# Substitutions in a minibinder against a CARDB domain-containing protein

The target, from a CARDB domain-containing protein of a Euryarchaeota archaeon: MAPPPGIGVPSTGTILLTLENPTSAEETVRILIDDSEVAKLTIPAGATQRASLPIGISAGPATPTSLEAVTAGGKRLQQSVTLVPGGAVPVSLRLE

The starting minibinder, 63 residues long: MTEEDLEEIRRARRTMSFDEFHVWSHAKYDELLRRAAAEGRLTPEFQKKLTAYFTQFANEPAA

Predicted complex (target, then binder):
Amino acid sequence: MAPPPGIGVPSTGTILLTLENPTSAEETVRILIDDSEVAKLTIPAGATQRASLPIGISAGPATPTSLEAVTAGGKRLQQSVTLVPGGAVPVSLRLE
Amino acid sequence: MTEEDLEEIRRARRTMSFDEFHVWSHAKYDELLRRAAAEGRLTPEFQKKLTAYFTQFANEPAA
Repeated sequence: MAPPPGIGVPSTGTILLTLENPTSAEETVRILIDDSEVAKLTIPAGATQRASLPIGISAGPATPTSLEAVTAGGKRLQQSVTLVPGGAVPVSLRLE
Repeated sequence: MTEEDLEEIRRARRTMSFDEFHVWSHAKYDELLRRAAAEGRLTPEFQKKLTAYFTQFANEPAA
């Protein structure tokens, strides 16, 4: 049993994000994972957008990943997501 | 991370469906993380930047 390469290297999971903008205005949304911004999305008025977010997952006990979407107006949507190596977790958020 | 890697990611984003891309990108993201760690270049900033390079949007096109 050889030690795995990259001891301390994060595993990878994916969030499959669906963002609904039901408003009459274009929304720019910052996406934060564990309080660090990883993406900025612009969603047209009345549109729905999907995004694929591969995420490094720390070794150790499975802990929820914090996904947060913050609009330019300061509205915050927060979701706890449990990712597993090789797993894809769908998340839906509605901007209102 | 090389310009060849970035072009490979861009090509995959353009040629694969959203459903195909997220599977492909998981393996490639993992490979690049491992390579960065082996080269002593793995930082939280690198991981965040890498996530951004791999983020693919599948907006509803006008169709």

The site consists mostly of target strands. The binder's helix 2 lies against target T12, L16, G86 and the strand from R50 to I55, while helix 3 follows that same strand and reaches target V38 and L41.

All structures and effects here come from computational prediction, and none is measured. Each mutant is compared with the parent, the best design so far, and its substitutions are carried forward only if it becomes the new parent.

## The two helices against the target strands

Binder T55 rests against target L53. Could T55A cost the binder some of its grip? No, the predicted grip tightens, and this mutant becomes the parent. Alanine only grazes target V38, A39, S52 and L53, while binder H26 trades a hydrogen bond to target G86 for one to T14. A smaller side chain may let the binder settle better.

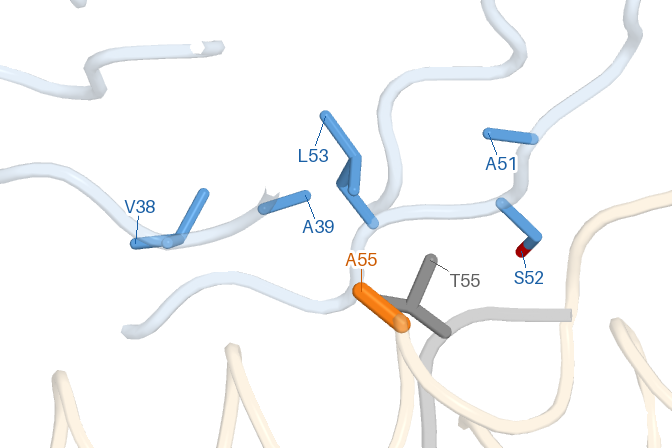
T55A beside target V38, A39, S52 and L53, with the old side chain gray, the new one orange and target residues blue. Each close-up shows one of several predicted models, with close polar atoms joined by dashes; the text goes by what most predictions agree on, which may be fewer bonds.

Binder H26 contacts target T12, G13 and G86 and hydrogen-bonds to T14. In which direction, if any, does H26E move binding? Upward: predicted binding improves, and the substitution is kept. Glutamate has the same partners, so the contacts alone do not explain the gain. Its carboxylate may accept the T14 hydrogen bond more effectively.

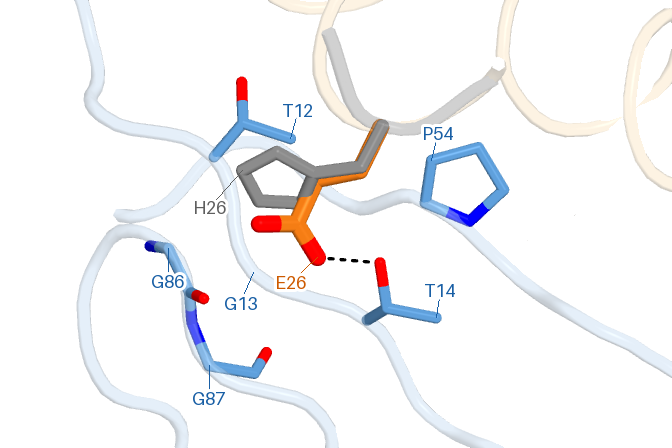
H26E beside target T12, G13, T14 and G86.

Binder F18 nestles against target L16, R50, A51 and S52. Does F18L make the association less stable? Yes, the modelled association becomes far less stable. Of those partners, leucine retains only R50, suggesting that it takes a broad ring to span both target strands.

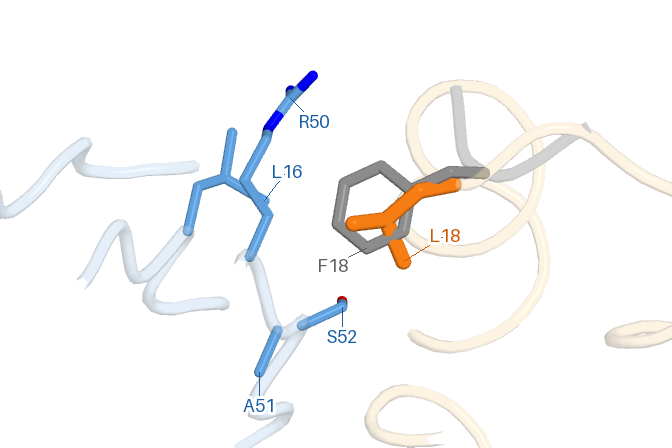
F18L beside target L16, R50, A51 and S52.

Binder F54 lies on target P54. How would you describe the impact of F54Y on binding? Negative, the prediction says. Tyrosine still lies on the proline, and the contacts offer no clear reason why the added hydroxyl hurts.

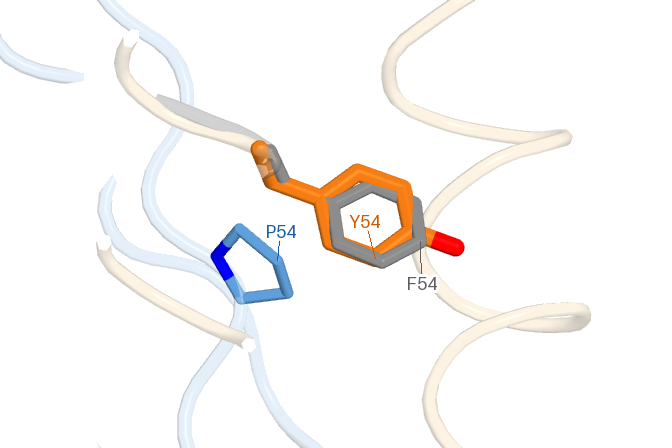
F54Y beside target P54.

Binder S25 grazes target S52, binder Y29 contacts target T12, P54 and I55 and hydrogen-bonds to the G56 backbone, and binder A58 pairs its backbone with target S52. Could S25G, Y29F and A58S together loosen the grip? No, the computed grip tightens, and all three pass into the parent.

G25 has no lasting target contact, F29 keeps the ring's packing without the hydrogen bond, and S58 bonds to the backbone of target S52. Binder D19 also loses its salt bridge to target R50. No single substitution can take the credit.

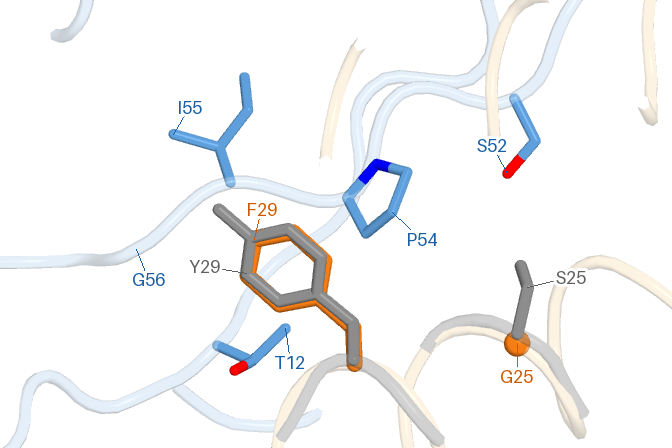
Y29F and S25G beside target T12, S52, P54, I55 and G56.

Binder Y53, in helix 3, has no lasting contact with the target. Which way, if at all, does Y53I shift binding? Upward: binding is predicted to improve, making this the new parent. Isoleucine also stays clear of the target, but binder K48 now meets target V38. The benefit is probably indirect, perhaps through how the helix sits.

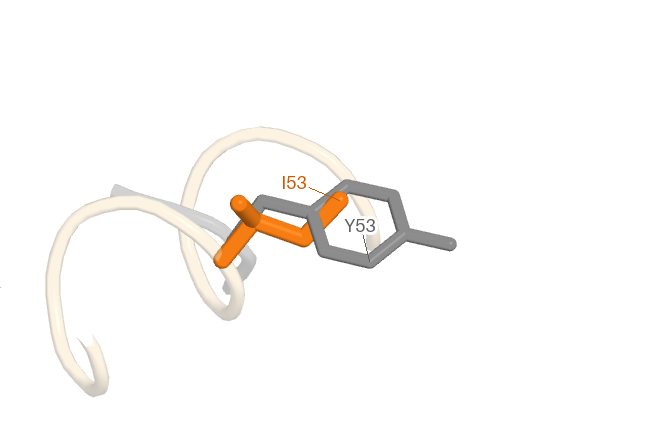
Y53I, with no target residue near enough to be drawn.

## Around target R50 and P10

Binder E60, in the tail, meets target R50 through packing, a backbone hydrogen bond and a salt bridge. Does E60K destabilize the association? Yes, predicted stability falls. Of these contacts only the backbone bond survives, although binder D19 regains its bridge to R50. Placing a positive charge beside arginine is the likely cost.

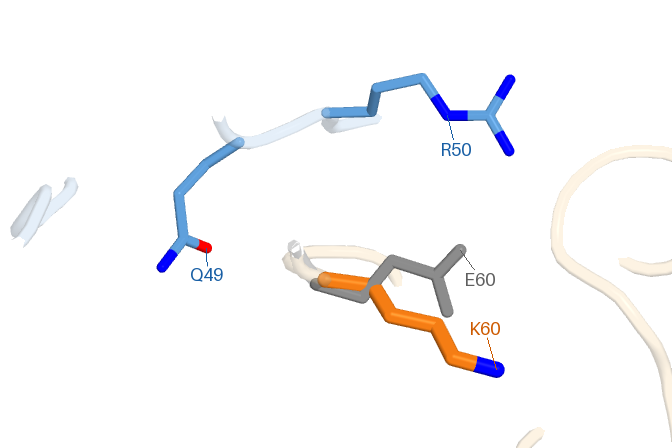
E60K beside target Q49 and R50.

Binder D30 hydrogen-bonds to target T12, binder K48 contacts target V38 and bonds to S36, and binder A63 has no regular partner. What is the impact of combining D30H, K48R and A63I? Negligible for predicted binding, so the parent stays. H30 bonds to the backbone of target P10, R48 keeps only target V38, and I63 remains free. The effects may be small or may cancel.

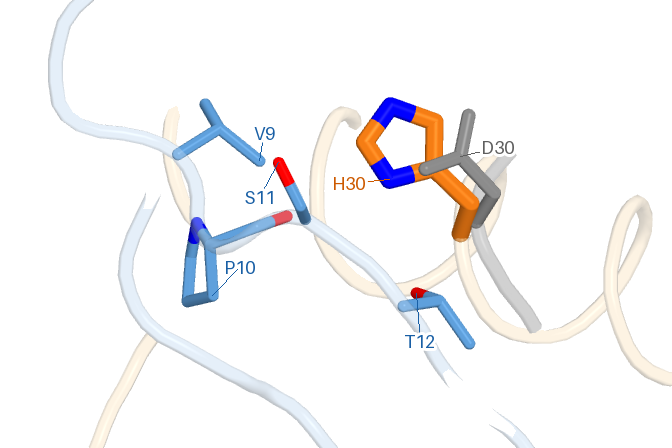
D30H beside target V9, P10, S11 and T12.

Binder F18 spans target L16 and R50 to S52. Could F18Q cost the binder some grip? Yes, the predicted grip loosens sharply. Glutamine, like leucine, reaches only target R50. A flexible polar side chain presumably cannot replace the flat nonpolar face of the ring.

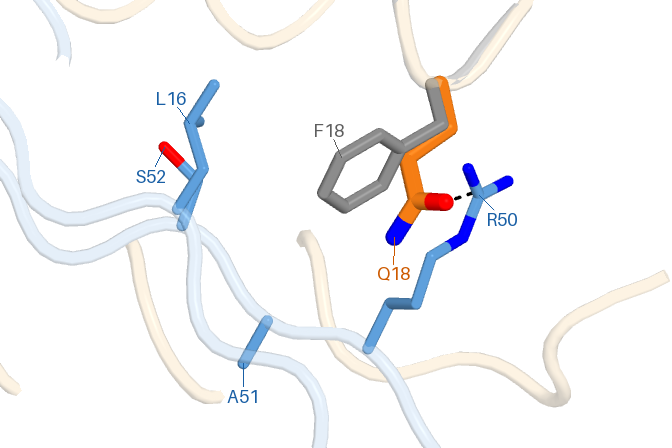
F18Q beside target L16, R50, A51 and S52.

Binder D30 offers a hydrogen bond to target T12. In which direction, if any, does D30A move binding? Neither: computed binding is about the same, and the parent stands. Alanine merely brushes T12, while binder L33 gains contact with target P10. The hydrogen bond seems dispensable, perhaps because water can replace it.

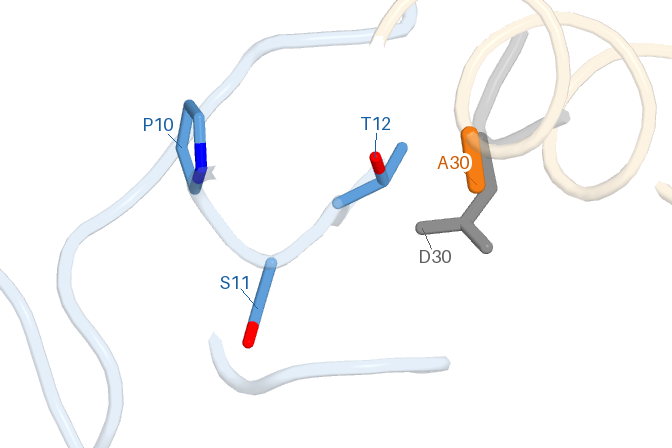
D30A beside target P10, S11 and T12.

The ring of binder F18 covers target L16, R50, A51 and S52. Does F18I make the complex less stable? Yes, much less stable in the prediction. Isoleucine holds R50 and A51 but misses L16 and S52. Taken with leucine, this suggests that hydrophobicity without the ring's shape and reach is not enough.

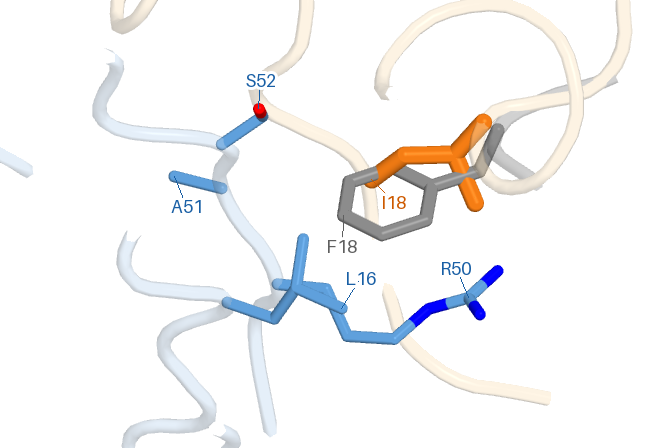
F18I beside target L16, R50, A51 and S52.

Binder Q47 only skims target P10 and G56. How would you describe the impact of Q47R? Negligible, as modelled, and it is not kept. Arginine leans on P10 and hydrogen-bonds to the G56 backbone, but the cost of ordering a long, well-hydrated side chain may offset these contacts.

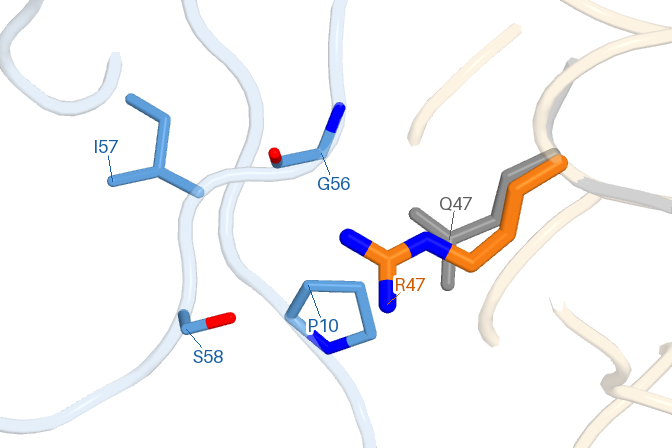
Q47R beside target P10, G56, I57 and S58.

## Around target T12 and the strand from R50 to G56

Binder E26 hydrogen-bonds to target T14 and G86, while binder Q56 and S58 bond to the backbones of target K40 and S52, respectively. Could E26H, Q56G and S58A together weaken the grip? Yes, the modelled grip loosens greatly.

All those bonds vanish. H26 bonds to the backbone of target T12 instead, and binder G56 and A58 only graze target L41 and A51. Undoing H26E plausibly contributes, given its earlier benefit, but the loss cannot be divided among the three.

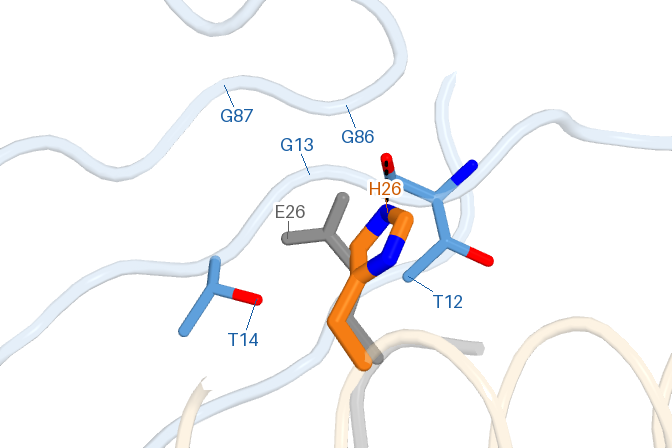
E26H beside target T12, G13, T14 and G86.

Binder F29 sits against target T12, P54 and I55. Which way, if at all, does F29W shift binding? Downward: predicted binding deteriorates. Tryptophan keeps these partners and adds target G56, but binder E26 loses target G13 and binder D30 loses its bond to target T12. The bulkier ring may nudge helix 2 out of position.

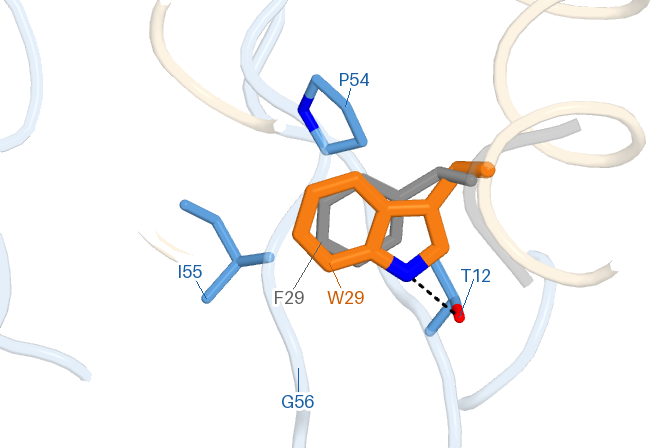
F29W beside target T12, P54, I55 and G56.

Binder F18 presses on target L16, R50, A51 and S52. Does F18Y destabilize the association? No, predicted stability is about the same, and the parent keeps phenylalanine. Tyrosine loses L16 but contacts R50 and A51 and hydrogen-bonds to the backbones of A51 and S52. Its ring probably supplies what leucine, glutamine and isoleucine lack, and the new bonds may compensate for lost packing.

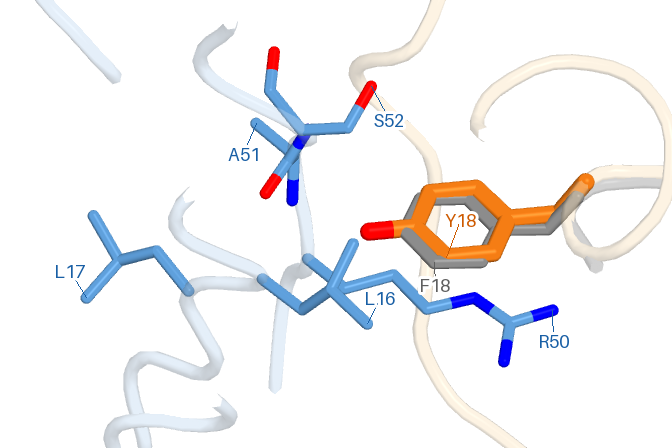
F18Y beside target L16, R50, A51 and S52.

Binder F29 contacts target T12, P54 and I55, while binder D30 and Q56 hydrogen-bond to target T12 and K40, respectively. What is the joint impact of F29Y, D30E and Q56P? Negative for computed binding. Y29 adds a bond to the backbone of target G56, but E30 and P56 only brush target T12 and L41. Proline may strain helix 3, though this mutant does not isolate it.

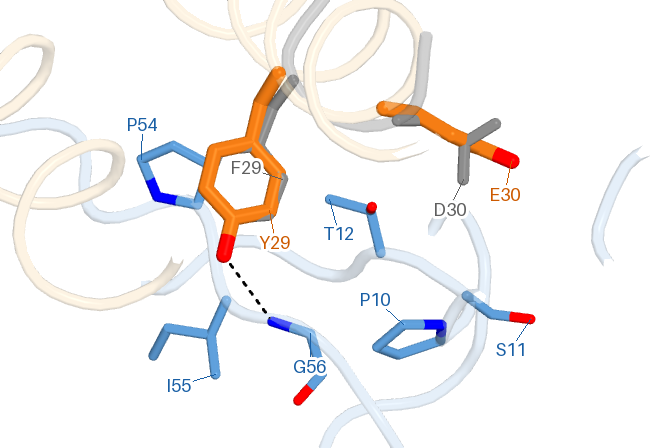
F29Y and D30E beside target T12, P54, I55 and G56.

The ring of binder F29 lies across target T12, P54 and I55. Could F29M cost the binder some grip? No, the predicted grip stays much as before, and the parent is unchanged. Methionine reaches the same residues, so nonpolar fit appears to matter more here than aromaticity.

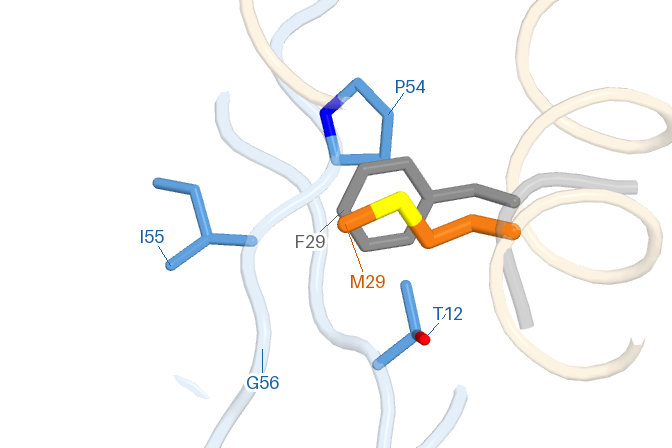
F29M beside target T12, P54, I55 and G56.

Binder A55 shares a backbone hydrogen bond with target S52. In which direction, if any, does A55G move binding? Steeply downward, in the prediction. Glycine loses that bond and only skims target V38, A39 and L53, while binder K48 and T51 lose some packing. Alanine may be the best compromise of those tried, being smaller than threonine and steadier in a helix than glycine.

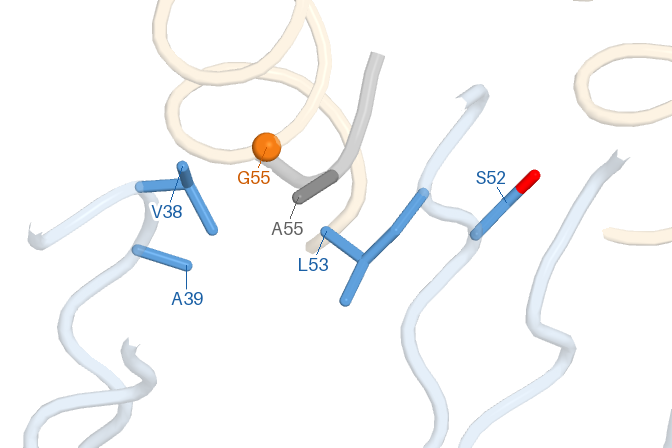
A55G beside target V38, A39, S52 and L53.

Binder L33 lightly touches target V9, P10, T12 and G56. Does L33P make the association less stable? Yes, modelled stability drops. Proline grazes only V9, and binder A37 and L42 lose hold of target V9 and P10. Lacking a backbone amide hydrogen, proline probably distorts helix 2.

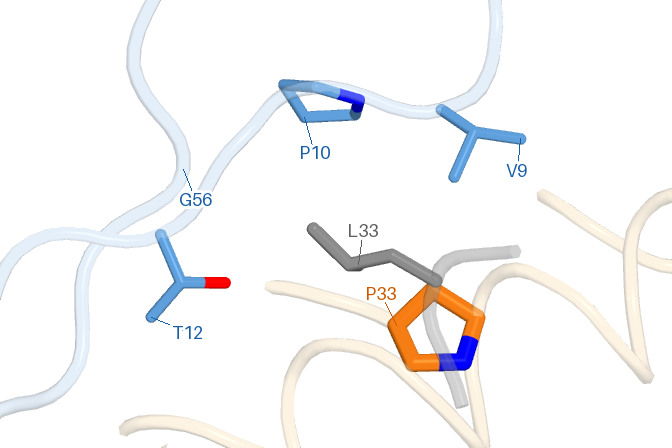
L33P beside target V9, P10, T12 and G56.

## The whole interface

The best design carries S25G, H26E, Y29F, Y53I, T55A and A58S. It is predicted to bind far better than the starting design, and its interface is modelled with confidence.

Its sequence: MTEEDLEEIRRARRTMSFDEFHVWGEAKFDELLRRAAAEGRLTPEFQKKLTAIFAQFSNEPAA

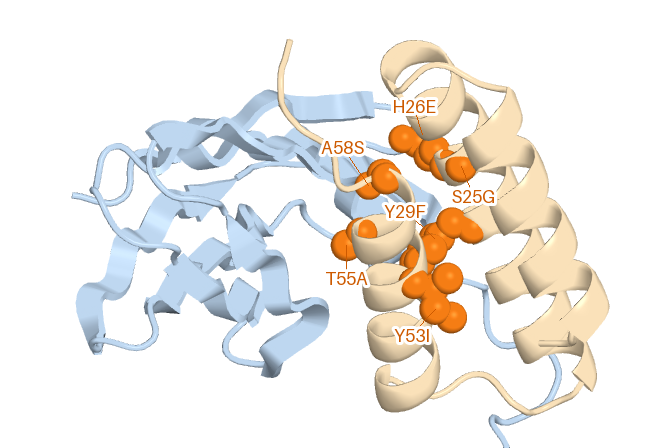
The final complex, with the target pale blue, the binder pale orange and the side chains that differ from the start as orange spheres.

In binder helix 2, the predictions favor an aromatic ring at position 18, either phenylalanine or tyrosine, against target R50 to S52. They prefer glutamate to histidine at 26, facing target T14, and a moderately sized nonpolar residue at 29, phenylalanine or methionine, over target T12, P54 and I55.

In helix 3 and the tail, they favor alanine at 55, close to the target strands, and glutamate at 60, paired with target R50. Isoleucine at 53 and phenylalanine at 54 each fare better than tyrosine. Positions 30 and 47 look more forgiving, since removing or adding a hydrogen bond there changes little.

The predictions argue against nonaromatic residues at 18, tryptophan at 29, proline at 33, glycine at 55 and a positive charge at 60.